# A nanobody against an excisionase family DNA binding protein

An aspartate stands out from a loop of the target, and the starting nanobody surrounds it with a tyrosine, a leucine, a serine and an arginine. The target is an excisionase family DNA binding protein from Actinomycetes.

Target sequence: MNEWLTVDLVAQRVNRHKVTVRRALESGEMHGHQTGRGGRWSVAAAAIDAWVQGIDGVDACGCAKARGVP

Starting nanobody (VHH): EVQLVESGGGVVQPGGSLRLSCAASGFTISSAVMYWYRQAAGIERELIASIMRNGKTRYVDSVKGRFTISRDNSENTMYLQMNSLRAEDTGLYYCTATDVGYGEGGDSGVMYWGQGTLVTVSS

Computed backbone of the complex, before any changes:
């Protein structure tokens, strides 16, 4: 089962300030899901690992499946 | 409605160059994280390049130094400049966008895809 983390838990896991984590999520450097503007972030553990490795985590949560393709 | 339309694909010899375009409508490209994927026959789509909302870029090792992702916000268009093309670069190239409308109530798990533009590198 995939583990999903809040910003605070991500910060603890990677030993970084939550401001750094939030900035990375907002730029897209760390891939995560936010419920609307100003909503909470949910981050898959694999996306955190991708960010630590300096690679894209967009495929980590299965959201790369096609949408809008006829 | 969000739409992404790729163009610029074609047939080119090894060592050649192509520039792909991805014209976006229904959102502002600087509000999205955008990607290029490619798909060779018989294999799954491969992420090759990304451009973040703040303009930072990333590349997979197989294209690093040869491909450059960019965007022109005034034309609402993303580009992929492909240099030093090789036979293994042959495939269908897709542009994608996620988190369209960030800060505007968009769904940050939705990924939009174009229909693709074909690049053939053959000697």
């Amino acid at each position: 089962m995939n583990e999903w983390l809040t910003v605070d838990l991500v910060a603890q896991r990677v030993n970084r300030h939550k401001v750094t984590v939030r900035r990375a999520l907002e730029s897209g450097e760390m891939h995560g899901h936010q419920t609307g503007r100003g909503g909470r972030w949910s981050v898959a553990a694999a996306a955190i690992d991708a960010w630590v490795q300096g690679i894209d985590g967009v495929d980590a949560c299965g959201c790369a499946k096609a949408r809008g393709v006829p | 409605e969000v739409q992404l339309v790729e163009s610029g694909g074609g047939v080119v010899q090894p060592g050649g160059s192509l520039r792909l375009s991805c014209a976006a409508s229904g959102f502002t490209i600087s509000s999205a994280v955008m990607y290029w994927y490619r798909q060779a026959a018989g294999i799954e789509r491969e992420l090759i390049a990304s451009i973040m909302r703040n303009g930072k870029t990333r590349y997979v090792d197989s294209v690093k130094g040869r491909f450059t992702i960019s965007r022109d916000n005034s034309e609402n268009t993303m580009y992929l400049q492909m240099n030093s093309l090789r036979a293994e670069d042959t495939g269908l190239y897709y542009c994608t966008a996620t988190d369209v409308g960030y800060g505007e109530g968009g769904d940050s798990g939705v990924m939009y895809w174009g229909q693709g533009t074909l690049v053939t590198v053959s000697s």

All structures and binding outcomes here are computational estimates, and none has been measured. Residues are numbered sequentially along each chain, not by an antibody scheme. Each design is compared with its parent, the best design up to that point.

## CDR2 and the target's acidic loops

The first design carries R58Y. The binder's Arg58 forms a salt bridge with that target aspartate, Asp56, lies against target residues Gly54 to Asp56, and hydrogen-bonds to the backbone of target Glu29 and Gly54. Once R58Y is in place, the binder is predicted to hold the target far more loosely. No reliable bound arrangement emerges, plausibly because tyrosine supplies neither the positive charge nor arginine's array of hydrogen-bond donors. The starting design remains the parent.

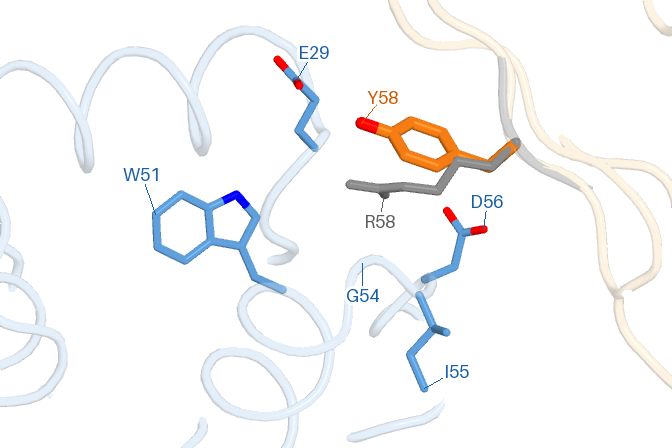
R58Y laid onto the parent's pose, with the old side chain gray, the new one orange, and target residues including Glu29, Gly54 and Asp56 blue. Each close-up shows one of several predicted models, with close polar atoms joined by dashes; some don't hold up in repeat predictions, and the text doesn't count them.

R53K changes another CDR2 arginine. Arg53 hydrogen-bonds to the backbone of target Glu26 and rests on target Ser27, with which it also shares a backbone hydrogen bond. R53K is expected to weaken binding greatly. The complex cannot be modelled with confidence, and since lysine is also positive, charge alone seems insufficient here.

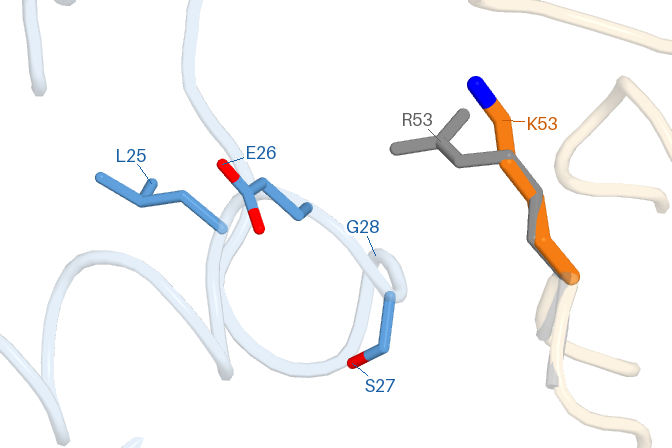
R53K laid onto the parent's pose, beside target Glu26 and Ser27.

R53L puts a branched hydrocarbon in place of the same arginine, next to target Glu26 and Ser27. If this mutation is made, binding is likely to be much poorer. The binder finds no dependable placement, perhaps because a short, nonpolar side chain is ill suited to the polar end of a target helix.

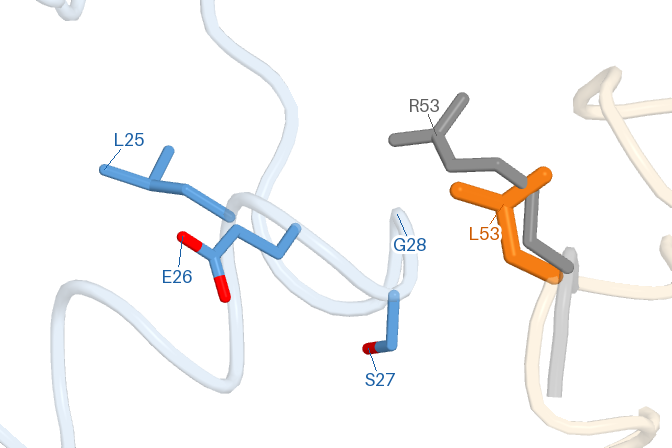
R53L overlaid on the parent, with target residues Leu25 to Gly28.

R53Y offers those same target residues an aromatic ring with a hydroxyl group. With this mutation, the modelled binder attaches far more loosely. Its position is again uncertain, suggesting that bulk and a polar tip do not reproduce what arginine provides. Arg53 stays.

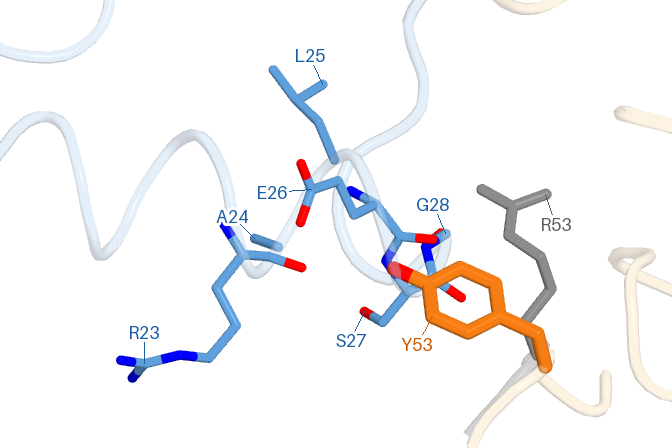
R53Y laid onto the parent's pose, along target residues Arg23 to Gly28.

M52H alters the neighbouring binder residue, a methionine lying against target Gly28 and Glu29. M52H is expected to improve binding, and this design becomes the parent. His52 keeps the packing and adds a hydrogen bond to target Asp56. Nearby, binder Asn54 gains a hydrogen bond to target Glu29, and binder Arg58 gains one to the backbone of target Ile55. The likely advantage is that the histidine ring covers the same surface while offering a polar nitrogen to the aspartate.

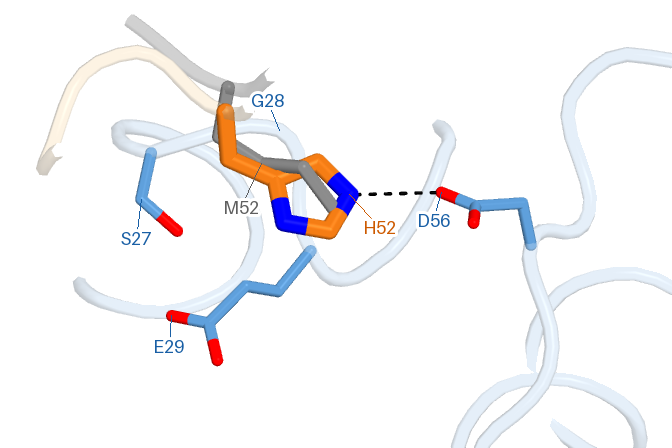
M52H with target Ser27, Gly28, Glu29 and Asp56.

## CDR3 and the surroundings of target Asp56

V110I enlarges a CDR3 valine that leans on target Arg67. If V110I is made, predicted binding is much poorer. No trustworthy complex results. Crowding is possible, but the parent's contacts do not explain so large a response to one extra carbon.

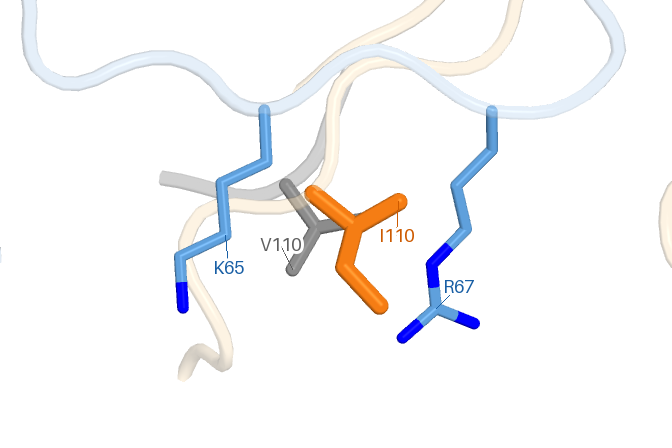
V110I overlaid on the parent, near target Lys65 and Arg67.

S50G removes the CDR2 serine side chain that hydrogen-bonds to target Asp56. Once glycine is adopted, the binder is computed to bind far more loosely. It has no well-defined position on the target. Glycine has no hydroxyl to offer the aspartate and also makes the backbone more flexible, and either effect could contribute.

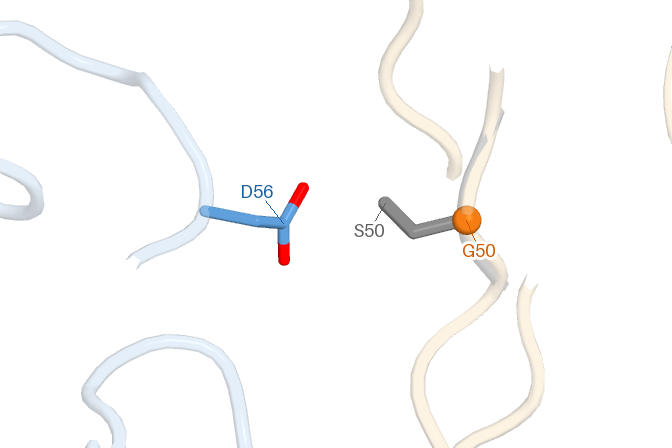
S50G laid onto the parent's pose, facing target Asp56.

Y102P replaces a CDR3 tyrosine that sits against target Glu26 and Trp41 in the parent. Y102P is expected to weaken binding sharply. The prediction yields no convincing complex. Proline removes the aromatic surface and restricts the backbone, so the cause could be lost packing, a reshaped loop or both.

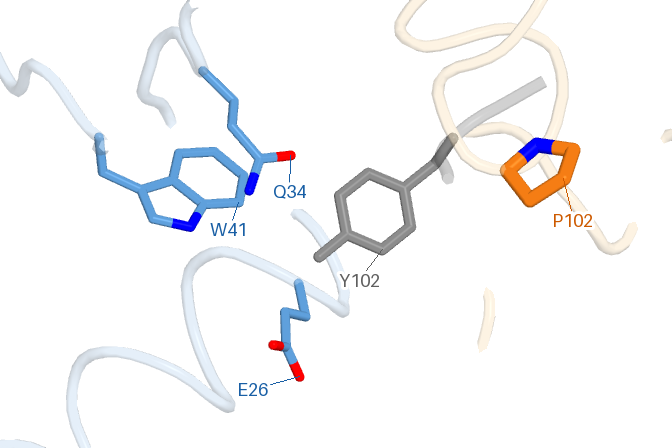
Y102P overlaid on the parent, with target Glu26, Gln34 and Trp41.

G109A adds a methyl group to a CDR3 glycine whose backbone hydrogen-bonds to that of target Lys65. With alanine here, computed binding is much poorer. The bound arrangement is unresolved. Glycine allows backbone angles and close approaches that are difficult for alanine, and the loop may rely on that freedom.

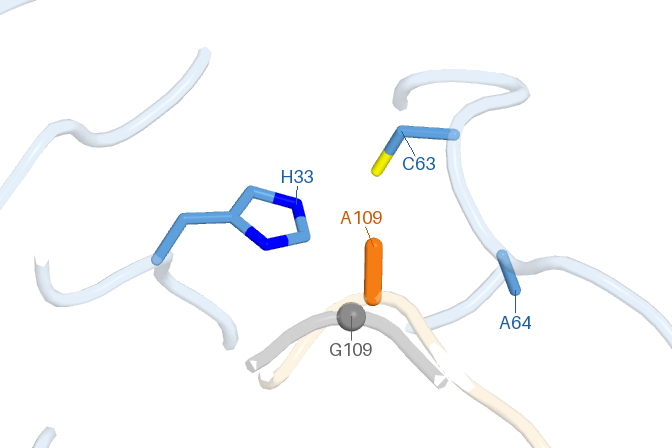
G109A laid onto the parent's pose, near target His33, Cys63 and Ala64.

H52L exchanges the histidine that covers target Gly28 and Glu29 and bonds to target Asp56. Once leucine takes its place, the binder is predicted to bind more loosely. Leu52 preserves the packing but cannot bond to the aspartate. The hydrogen bonds from binder Asn54 to target Glu29 and from binder Arg58 to target Ile55 also disappear. A new salt bridge between Arg58 and target Glu29 apparently does not make up for them.

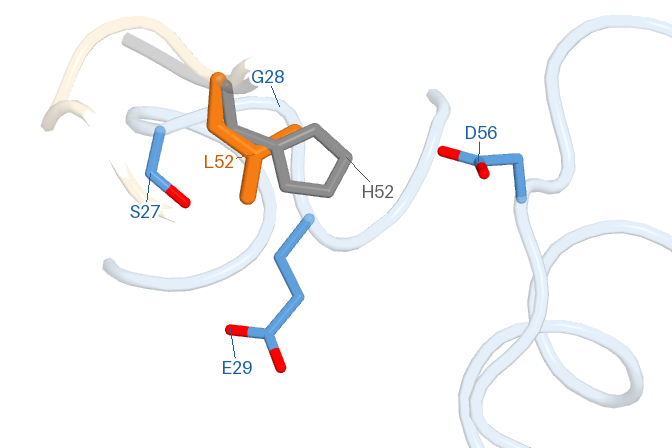
H52L with target Gly28, Glu29 and Asp56.

R58L replaces the arginine that pairs with target Asp56 and now bonds to the target backbone at Glu29, Gly54 and Ile55. R58L is expected to weaken binding severely. The binder cannot be placed reliably, which fits leucine's inability to make any of those polar interactions. The M52H design is still the parent.

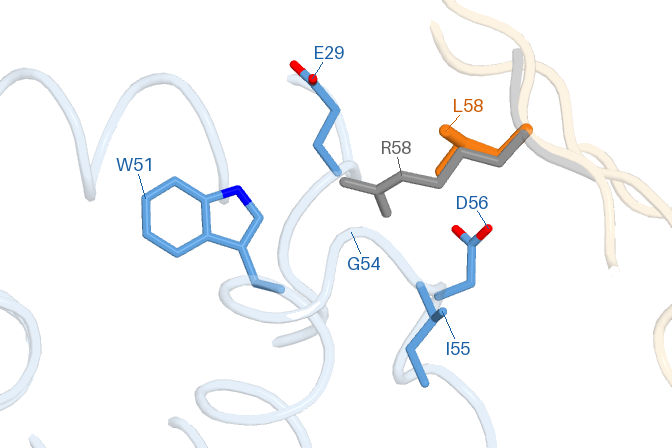
R58L overlaid on the parent, among target Glu29, Gly54, Ile55 and Asp56.

## CDR3 near target Arg67 and His33

D107A trims a CDR3 aspartate that only grazes target Arg67. If D107A is made, binding is predicted to be better, and the mutation is carried forward. Ala107 makes no lasting contact with the target, so the contacts do not explain the gain. One possibility is that shedding a negative charge helps at a site with several acidic residues.

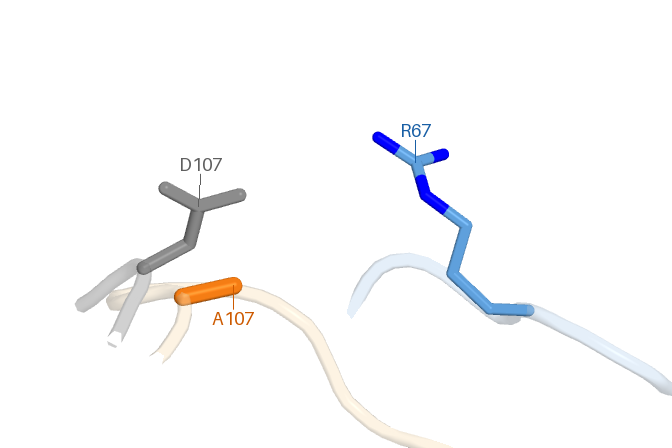
D107A beside target Arg67.

T98W puts a large aromatic side chain at the base of CDR3, where threonine has no consistent contact with the target. Once T98W is adopted, the modelled binder binds more tightly, and this design becomes the parent. Trp98 lies against target His31, His33 and Ala64. Its broad indole ring probably reaches a surface that threonine is too short to cover.

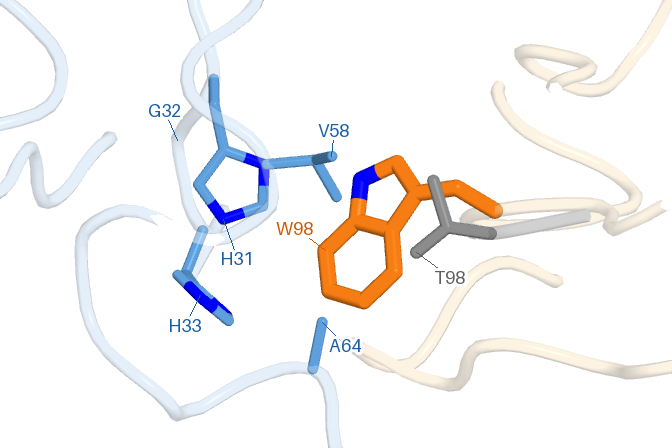
T98W with target His31, His33, Val58 and Ala64.

W98Q swaps that ring, resting on target His31, His33 and Ala64, for a flexible amide. W98Q is expected to weaken binding, so Trp98 stays. Gln98 touches target Val58 instead of the tryptophan's partners. With both threonine and glutamine ranking below tryptophan, a large, flat side chain appears to suit this patch.

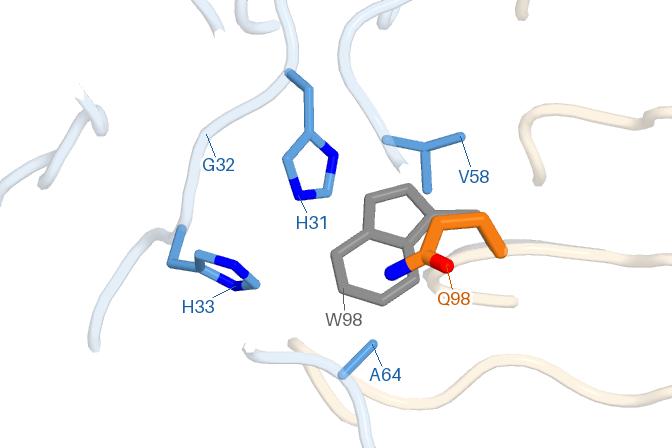
W98Q with target His31, His33, Val58 and Ala64.

## CDR2 along the helix end and adjoining loops

H52L is now made in the parent carrying Ala107 and Trp98, where His52 still meets target Gly28, Glu29 and Asp56. With this mutation, predicted binding is poorer. Leucine again keeps the packing, while the hydrogen bond to Asp56 and the one from binder Asn54 to target Glu29 are lost. Binder Arg58 lets go of target Gly54 and settles against target Glu29 and Asp56. The same outcome in two backgrounds strengthens the inference that histidine's polar ring matters.

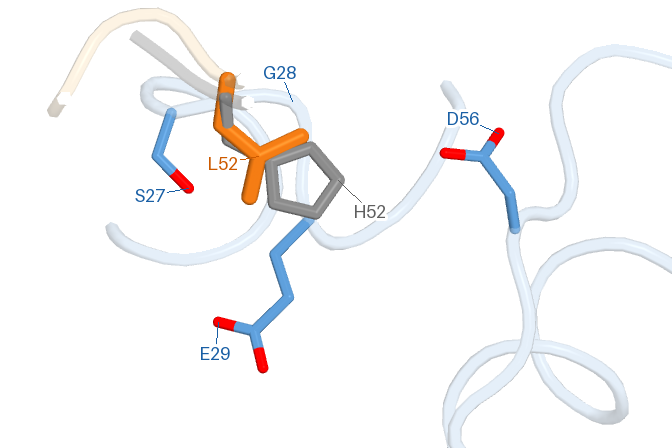
H52L in the Trp98 background, with target Gly28, Glu29 and Asp56.

R53N shortens and neutralizes the binder residue that hydrogen-bonds to the backbone of target Glu26 and Ser27. Once asparagine is in place, the binder is predicted to bind far more loosely. Yet Asn53 keeps those bonds and the packing on Ser27, so the local contacts do not explain the drop. Farther away, binder Tyr102 loses touch with target Glu26 and Trp41, while binder Val33, Lys56 and Met111 gain contacts with target Gly28, Glu29 and Val58, respectively. Arginine's long, guanidinium-tipped side chain may help position the wider interface in a way that none of its tested replacements can.

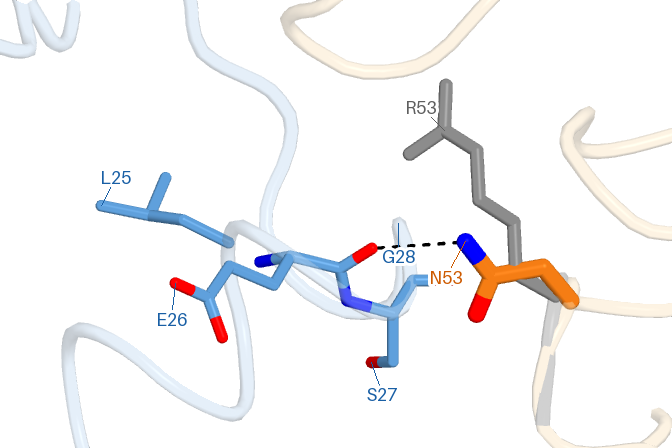
R53N beside target Leu25, Glu26, Ser27 and Gly28.

R58K keeps a positive charge where arginine pairs with target Asp56 and bonds to the backbone of target Glu29, Gly54 and Ile55. R58K is expected to weaken binding. Lys58 lies along target Gly54 to Asp56 and retains the bond to Glu29, but the salt bridge and the other backbone bonds are gone. Elsewhere, binder Tyr94 comes to rest on target Pro70. Lysine's compact amino group probably cannot span the partners that a broad guanidinium group reaches.

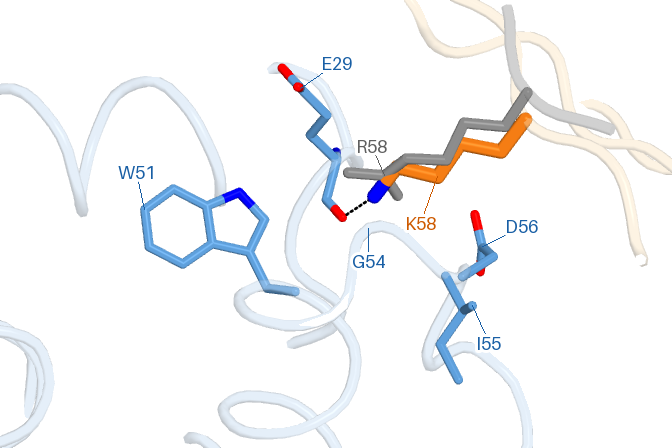
R58K among target Glu29, Gly54, Ile55 and Asp56.

R58H substitutes a shorter, mostly neutral ring for the arginine linking target Asp56 and the nearby target backbone. If R58H is made, binding is likely to be much poorer, and the parent is kept. His58 retains only a hydrogen bond to the backbone of target Gly54 and contact with target Ile55. Binder Tyr35 also leaves target Asp56, and binder Asn54 loses its bond to target Glu29. Since lysine costs less than histidine, leucine or tyrosine, reach and positive charge both appear to count.

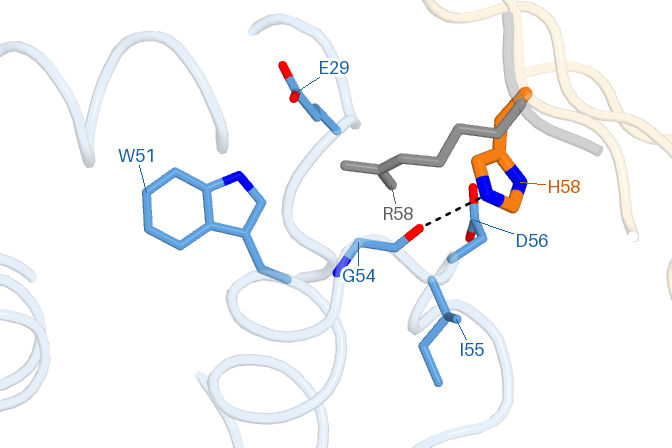
R58H among target Glu29, Trp51, Gly54, Ile55 and Asp56.

## The whole interface

The best design of the series carries M52H, T98W and D107A. It is predicted to bind far better than the start, and its interface is modelled with confidence.

Its sequence: EVQLVESGGGVVQPGGSLRLSCAASGFTISSAVMYWYRQAAGIERELIASIHRNGKTRYVDSVKGRFTISRDNSENTMYLQMNSLRAEDTGLYYCTAWDVGYGEGGASGVMYWGQGTLVTVSS

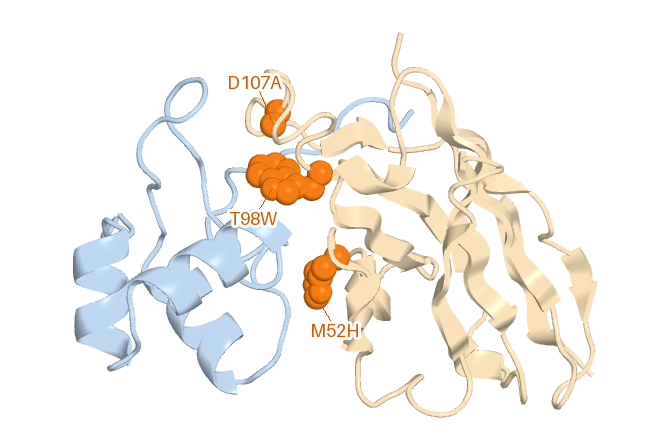
The whole final complex, with the target pale blue, the binder pale orange, and the side chains that differ from the start as orange spheres.

The predictions favor a polar CDR2 built around target Asp56 and the exposed backbone nearby. That means a serine hydroxyl at binder position 50, a histidine that both packs and hydrogen-bonds at 52, and arginine at 53 and 58, where even lysine falls short. Binder Tyr35 and Leu47 flank the aspartate, and binder Tyr37 and Arg45 engage target Asp59, although no design tests these positions.

In CDR3, the predictions favor tryptophan at 98 against target His31, His33 and Ala64, tyrosine at 102 against target Glu26 and Trp41, and alanine over aspartate at 107. They argue against proline at 102, against even modest enlargement of binder Gly109 or Val110, and against mutations that strip target Asp56 of its polar partners.